# A minibinder along the edge of a BTB protein strand

The starting design, a 77-residue minibinder, lies with its seventh strand paired against a strand of its target, a BTB domain-containing protein from Aspergillus. All structures and binding effects here are computed predictions, not measurements.

Target sequence: MESPSEAPSDDQVLLQLSDRQFITSKSTLSQKSTLFEALFSTRWNSQRPDGSYFIDADPNLFEHILRYCRRGIFPLFYDRACGHNYSLYLQLLQEARYFGIDGLQEWLEQEKYLQAVKIVRSVKVIDTHKAEALETRLANAEEQYFPNWGTRQVFVCPHGLGRHRG

Starting design: RPPLPNDPFDAAGYRFEIRDDDVYVYRDGELIQILRDVEVTTERLDGDDYKDTIEWVVRDGNRLVIVNIEILVPRIQ

Structure prediction before any mutation:
């Protein structure tokens, strides 16, 4: 039992997902994930010879899993031109189910991301021949308030609304 | 599906179509102007919400048409 006195942290863990590695804390993962809670309870000999845990999951989706586990950050896969990336939400939902992350799973199942974005359009028309009269005329294409905007959800991923970040 | 900020829309007798970073402006079905490289301004709000603003101006004879689209993205706790 030499590990506790010589290990840098009993709470530190190295995960191998395909060709990528993630370094994080066991408590971070266990607080939110029933799969990791079980994995780190040490009943299973699942570490690889190099001390890492192999996780058979998409590392790109895992970035979002880990952000959620660390800070409760929900993803927003949204682009101004294309809207929400429903395929990506569905893929992440399957990962959330696999990892047993109830909070993220429920948020995705309930499609709470649809409540995240609010769009307001306005249009003003000025007639340059009648500048004084035009200051009192406003053509306003007031707009499309999503009626289901009622509960604000945490958005943290600045994907730049898709067009800037792809 | 909810409407998108880049959906085409009609206002004040004009139709606006956003294609990538450009805005195509139509009047009575006729293309009258293409506004190139319309800028999106991002503002961080209180509570870490943010707002993107897309704004353009069309000069059509004696008319100045100012269009503003605000996209509010709240931070969800």

Binder Leu64, Ile66, Asn68, Glu70 and Leu72 make backbone hydrogen bonds with target Ile126, Lys124, Ser122, Val120 and Lys118, respectively. Between them, binder Val65, Val67 and Ile69 rest on target Val125, Val123 and Arg121. The binder's N-terminal loop lies over target Arg80 to Gly83, and binder Asp52 forms a salt bridge with Arg80. Each round mutates the incumbent, the best design so far.

## The ends of the paired strand

What happens to predicted binding if we go with Ala12→Glu/Pro74→Asn? It improves greatly. Binder Pro74, just past the paired strand, only leans on target Ala116, whereas Asn74 makes a backbone hydrogen bond with it. Proline lacks an amide hydrogen, so replacing it plausibly lets the pairing extend. Binder Glu12 also settles against target Val123 and Val125, which alanine only grazes. The pose shifts, and either mutation could be responsible for the gain. Both carry forward in the new incumbent.

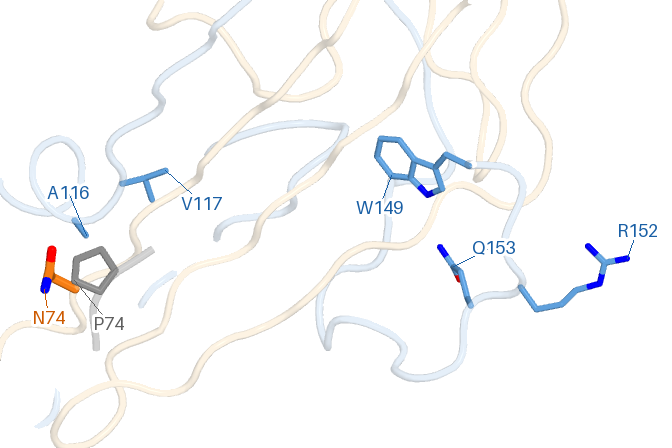
Pro74→Asn near target Ala116 and Val117, with the old side chain in gray, the new one in orange and target residues in blue. The close-ups each come from a single predicted structure, whose polar contacts are dashed; the text goes by what most predictions agree on, which may be fewer bonds.

The Arg1→Ile/Leu64→Gln variant and the incumbent are predicted to bind about equally: true or false? True. At the binder's N-terminus, isoleucine gives up arginine's contact with target Tyr86. Binder Gln64 loses leucine's packing against target Thr128 but keeps the backbone bond to Ile126, suggesting that the main chain matters most here. The incumbent stays.

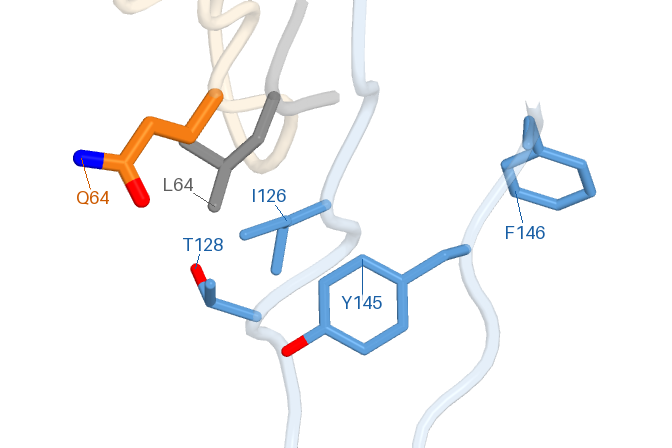
Leu64→Gln beside target Ile126 and Thr128.

## The N-terminal loop and the strand's side chains

What should Asn6→Tyr/Leu72→Glu do to target engagement? Probably nothing, by the prediction. In the binder's N-terminal loop, Asn6 touches target Ala81, and the larger tyrosine reaches Arg80 as well. Binder Glu72 keeps leucine's backbone bond to target Lys118 but forms no salt bridge with it, despite the opposite charges. Neither mutation is kept.

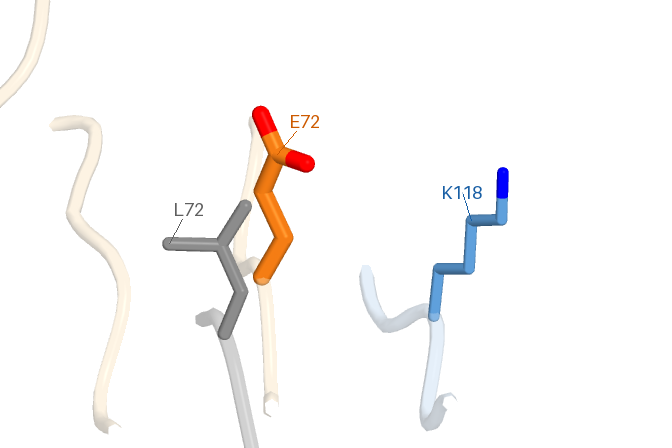
Leu72→Glu next to target Lys118.

Is Ile69→Lys/Arg75→Leu modelled as a stronger binder than the incumbent, or a weaker one? A much weaker one, and it is dropped. On the paired strand, binder Lys69 still lies against target Arg121 and adds Ile119, but it brings a positive charge beside an arginine, a likely liability. Binder Pro5 also loses its backbone bond to Arg121 as the pose moves. In the binder's tail, Leu75 touches target Leu76 just as arginine does, though a share in the loss cannot be excluded.

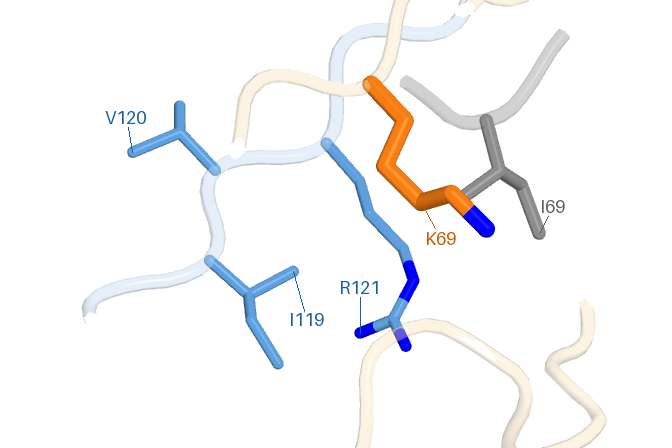
Ile69→Lys alongside target Ile119, Val120 and Arg121.

How does computed binding respond to Asn6→Asp/Trp56→Val? It gets weaker, so the incumbent stands. Binder Asp6 hardly reaches target Ala81, which asparagine rests on, and nearby binder Leu4 comes away from target Cys82 and Gly83. Position 56, in the binder's sixth strand, has no lasting target contact with either residue. Removing a large tryptophan could still disturb the binder's own fold, so the cause remains open.

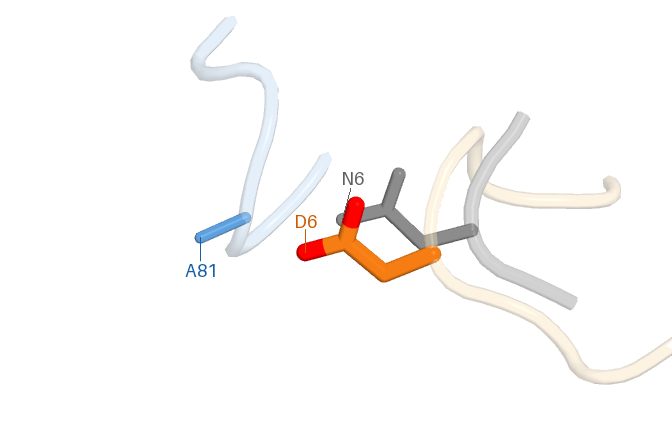
Asn6→Asp near target Ala81, with the old binder laid onto the new pose.

## The C-terminal tail and outlying positions

Suppose we claim that Asp10→Glu/Ile76→Pro and the incumbent have about equal predicted affinity. Is that true? No, the variant is predicted to bind better. In the binder's tail, Ile76 only brushes target Phe74, Trp107 and Lys112. Pro76 nestles against target Trp107, Lys112, Gln115 and Ala116, and its backbone accepts a hydrogen bond from Trp107. The rigid ring may hold the tail in a shape that fits this patch. Binder position 10 stays clear of the target, making proline the likelier contributor, though it is not tested alone. Both mutations join the incumbent.

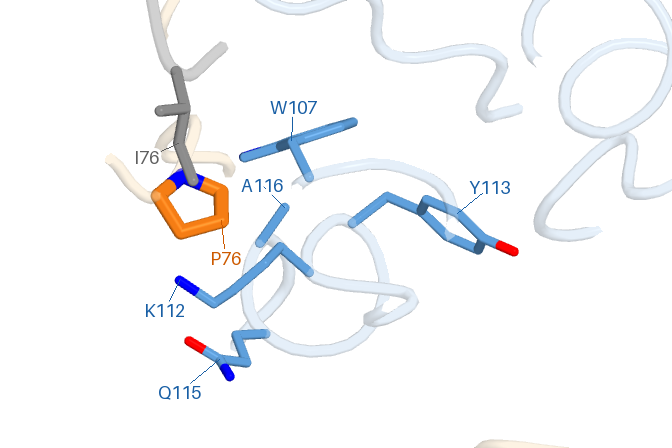
Ile76→Pro among target Trp107, Lys112, Gln115 and Ala116, with the old binder laid onto the new pose.

What consequence is expected from Asp21→Tyr/Leu72→Thr? Probably no change in engagement. Binder Asp21 sits in a loop with no steady hold on the target, while tyrosine reaches target Gly162 and Arg163. Binder Thr72, like leucine and glutamate, maintains the backbone bond to target Lys118. Binder Pro5 and Val40 slip off target Arg80, so gains and losses may cancel. The incumbent is unchanged.

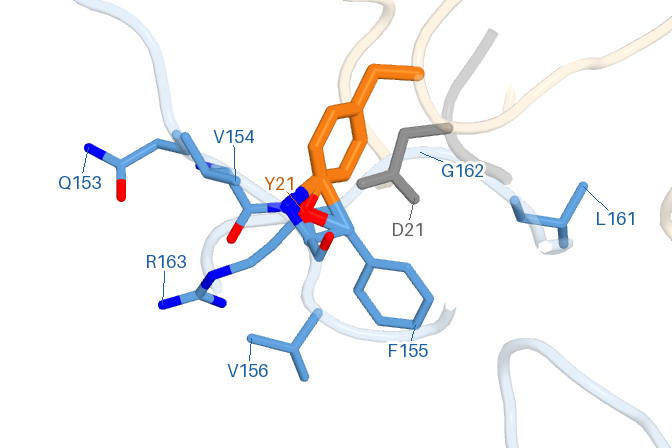
Asp21→Tyr near target Leu161, Gly162 and Arg163.

Which better describes Asn6→Gln/Trp56→Asn in the prediction, stronger than the incumbent or weaker? Far weaker, and it is set aside. Binder Asn6 now rests on target Arg80 and Ala81, and the longer glutamine holds neither. The loop loosens further as binder Leu4 loses target Cys82 and Arg121. Length alone is a poor explanation, since tyrosine is tolerated at position 6. Binder Asn56, like the tryptophan, stays off the target, but both weakened position 6 variants also lack Trp56, which hints at a structural role for it.

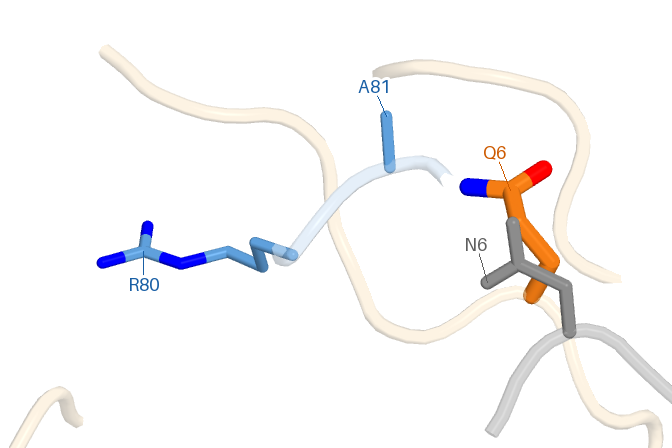
Asn6→Gln near target Arg80 and Ala81.

If we go with Val57→Trp/Gln77→Leu, what happens to predicted binding? Nothing really; it is roughly unchanged. In the binder's sixth strand, tryptophan reaches target Arg165 and Gly166, which valine does not. At the binder's C-terminus, Gln77 skims target Phe74, Trp107 and Lys112, while Leu77 makes a backbone hydrogen bond to Lys112. These additions involve chain ends, whose flexibility may limit their value. Neither carries forward.

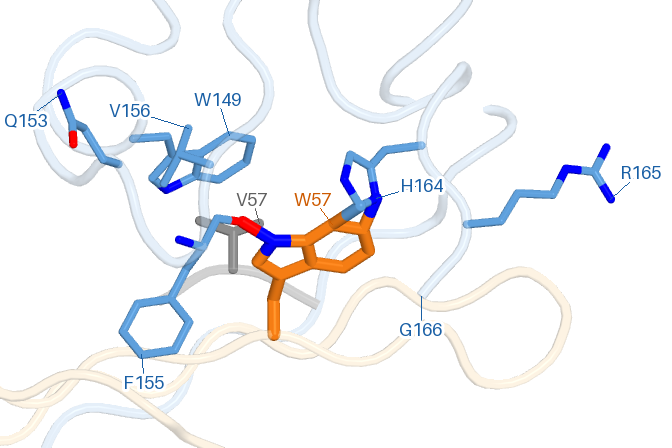
Val57→Trp near target His164, Arg165 and Gly166.

## The strand face, the tail and neighboring loops

True or false: Val67→Tyr/Pro76→Leu is modelled to bind about as well as the incumbent? False; it is modelled to bind far worse and is discarded. Binder Val67 sits on target Val123, whereas the bulky tyrosine lies against Arg121 instead. Binder Leu76 keeps none of proline's hold on target Trp107, Lys112, Gln115 and Ala116, so a hydrophobic side chain alone seems insufficient there. Both sites change, and either could account for the drop.

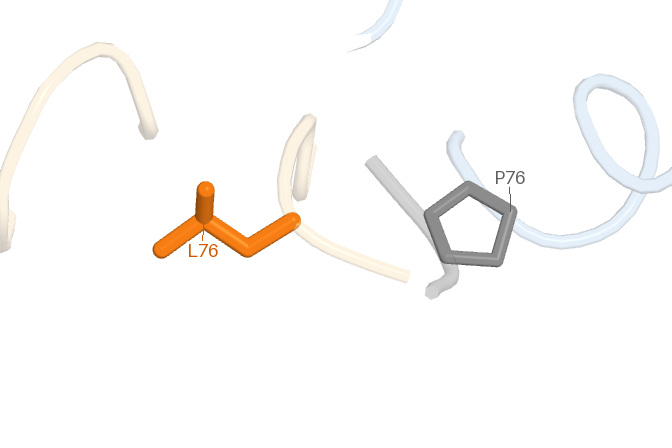
Pro76→Leu with the old binder laid onto the new pose and no target residue close enough to draw.

What does the prediction hold for Asp22→Gln/Tyr24→Trp? Engagement probably stays level, and the incumbent remains. In the binder's third strand, Asp22 just grazes target Leu161 and glutamine makes no steady contact. Neither aromatic residue at binder position 24 engages the target. Binder Pro76 loses its hydrogen bond to target Trp107 in the shifted pose, so that bond appears dispensable.

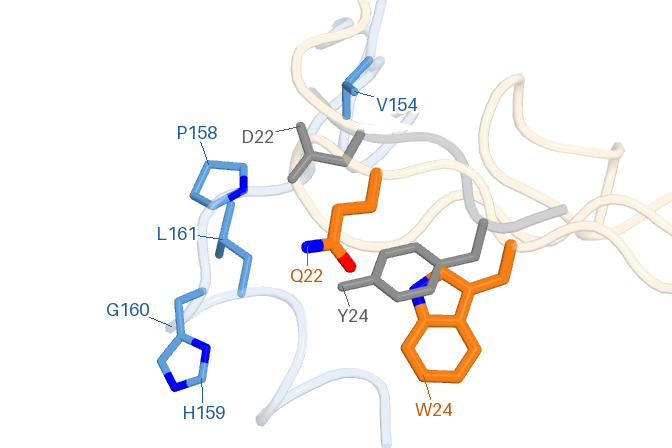
Asp22→Gln/Tyr24→Trp near target Pro158 to Leu161.

Should we expect Val38→Ala/Pro76→Thr to bind more strongly than the incumbent, or more weakly? Much more weakly, so it is not kept. Binder Thr76, like leucine, lets go of the patch around target Trp107 where proline sits. Binder loop position 38 has no steady target contact before or after, although binder Val40 leaves target Arg80 and binder Ile69 leaves target Arg121. A large loss with both proline replacements supports a role for the ring, but each comes with another mutation.

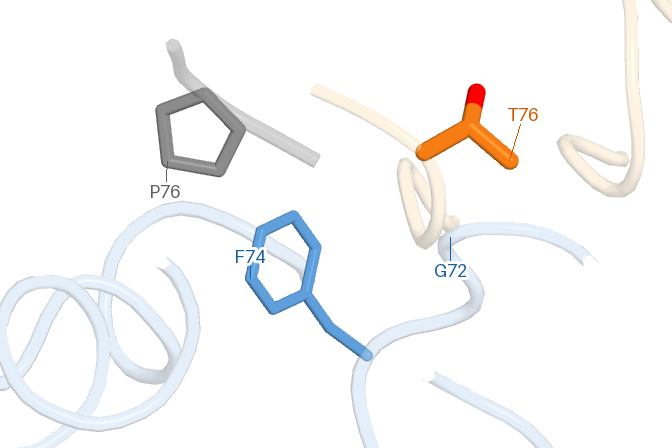
Pro76→Thr near target Gly72 and Phe74, with the old binder laid onto the new pose.

Where does Asp48→Pro/Val67→Ile take computed binding? It gets weaker, and the incumbent holds. Proline removes the salt bridge between binder Asp48, in a loop, and target Arg67. Binder Ile67 preserves valine's contact with target Val123. The lost charge pair is the more visible explanation, but proline may also reshape the loop, and an effect of the larger isoleucine is not ruled out.

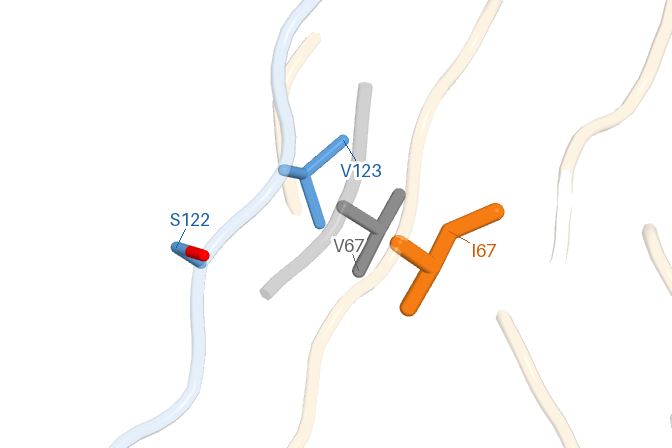
Val67→Ile beside target Ser122 and Val123.

## The rim of the interface

Is it true that Asp20→Leu/Val58→Ala and the incumbent have about the same predicted affinity? True, about the same. Neither binder position, 20 in a loop or 58 in the sixth strand, steadily touches the target before or after mutation. The pose shifts and the binder's tail gives up some contact with target Leu76, Trp107 and Lys112, while packing appears elsewhere. The mutations are left behind.

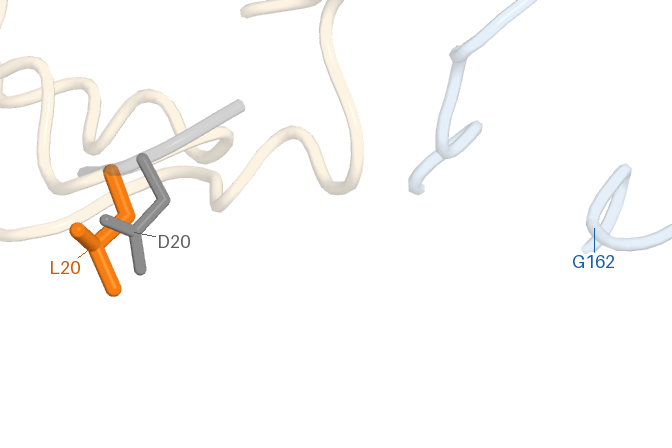
Asp20→Leu near target Gly162.

What is the predicted effect of Phe9→Tyr/Asn62→Gln on engagement? Probably none. Binder Tyr9, in the first strand, keeps phenylalanine's contact with target Arg121, adds Val123 and hydrogen-bonds to the backbone of Ser122. Binder Gln62 retains asparagine's backbone bonds to target Thr128 and adds a side-chain bond. Exposed polar groups already bond with water, which may explain the lack of benefit, and binder Pro5, Arg75 and Pro76 lose hydrogen bonds to the target. The incumbent stays.

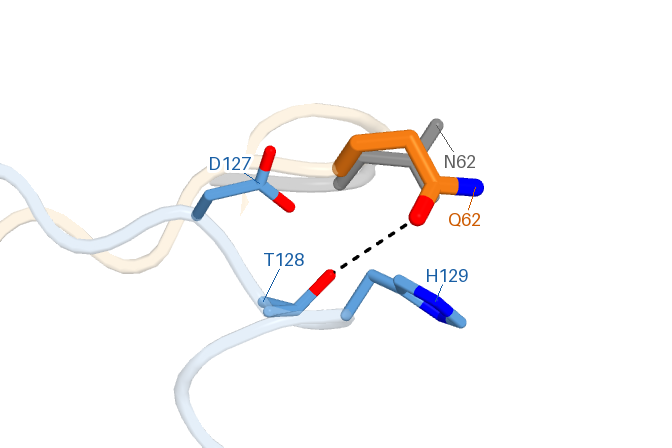
Phe9→Tyr/Asn62→Gln at its Asn62→Gln site, beside target Asp127, Thr128 and His129.

## What this target wants

The best design overall carries Asp10→Glu/Ala12→Glu/Pro74→Asn/Ile76→Pro. It is predicted to bind far better than the starting design, with a confidently modelled interface.

Final design: RPPLPNDPFEAEGYRFEIRDDDVYVYRDGELIQILRDVEVTTERLDGDDYKDTIEWVVRDGNRLVIVNIEILVNRPQ

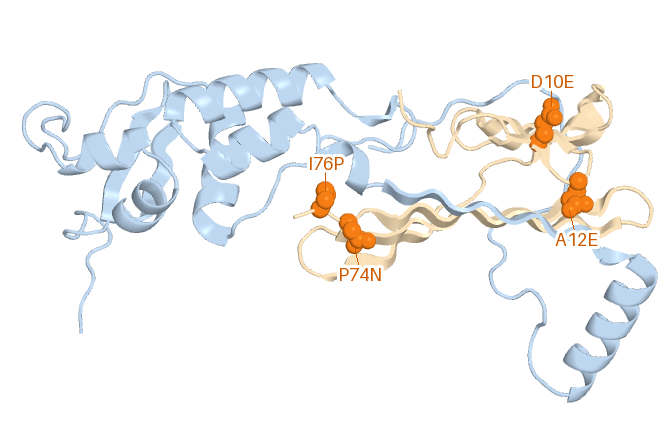
The whole final complex, with the target in pale blue, the binder in pale orange and side chains that differ from the start as orange spheres.

The predictions favor unbroken backbone pairing from target Ala116 to Thr128, with a residue such as asparagine at binder position 74 to extend it. Binder positions 64 and 72 bond through their main chains and tolerate polar side chains. The face over target Arg121, Val123 and Val125 appears best served by binder Ile69, Val67 and Val65, compact and hydrophobic, with binder Phe9 and Glu12 alongside.

Beyond the strand, the predictions favor proline at binder position 76 against the target's Trp107 patch, and an N-terminal loop seated on target Arg80 to Gly83, with asparagine or tyrosine at binder position 6. The best design also keeps acidic binder Asp48 and Asp52 opposite target Arg67 and Arg80.

Because mutations come in pairs, the cautions are inferences: avoid positive charge at binder position 69, extra bulk at 67, aspartate or glutamine at 6, and the loss of binder Pro76, Asp48 or Trp56. Reaching for the target's C-terminal residues brings no predicted gain.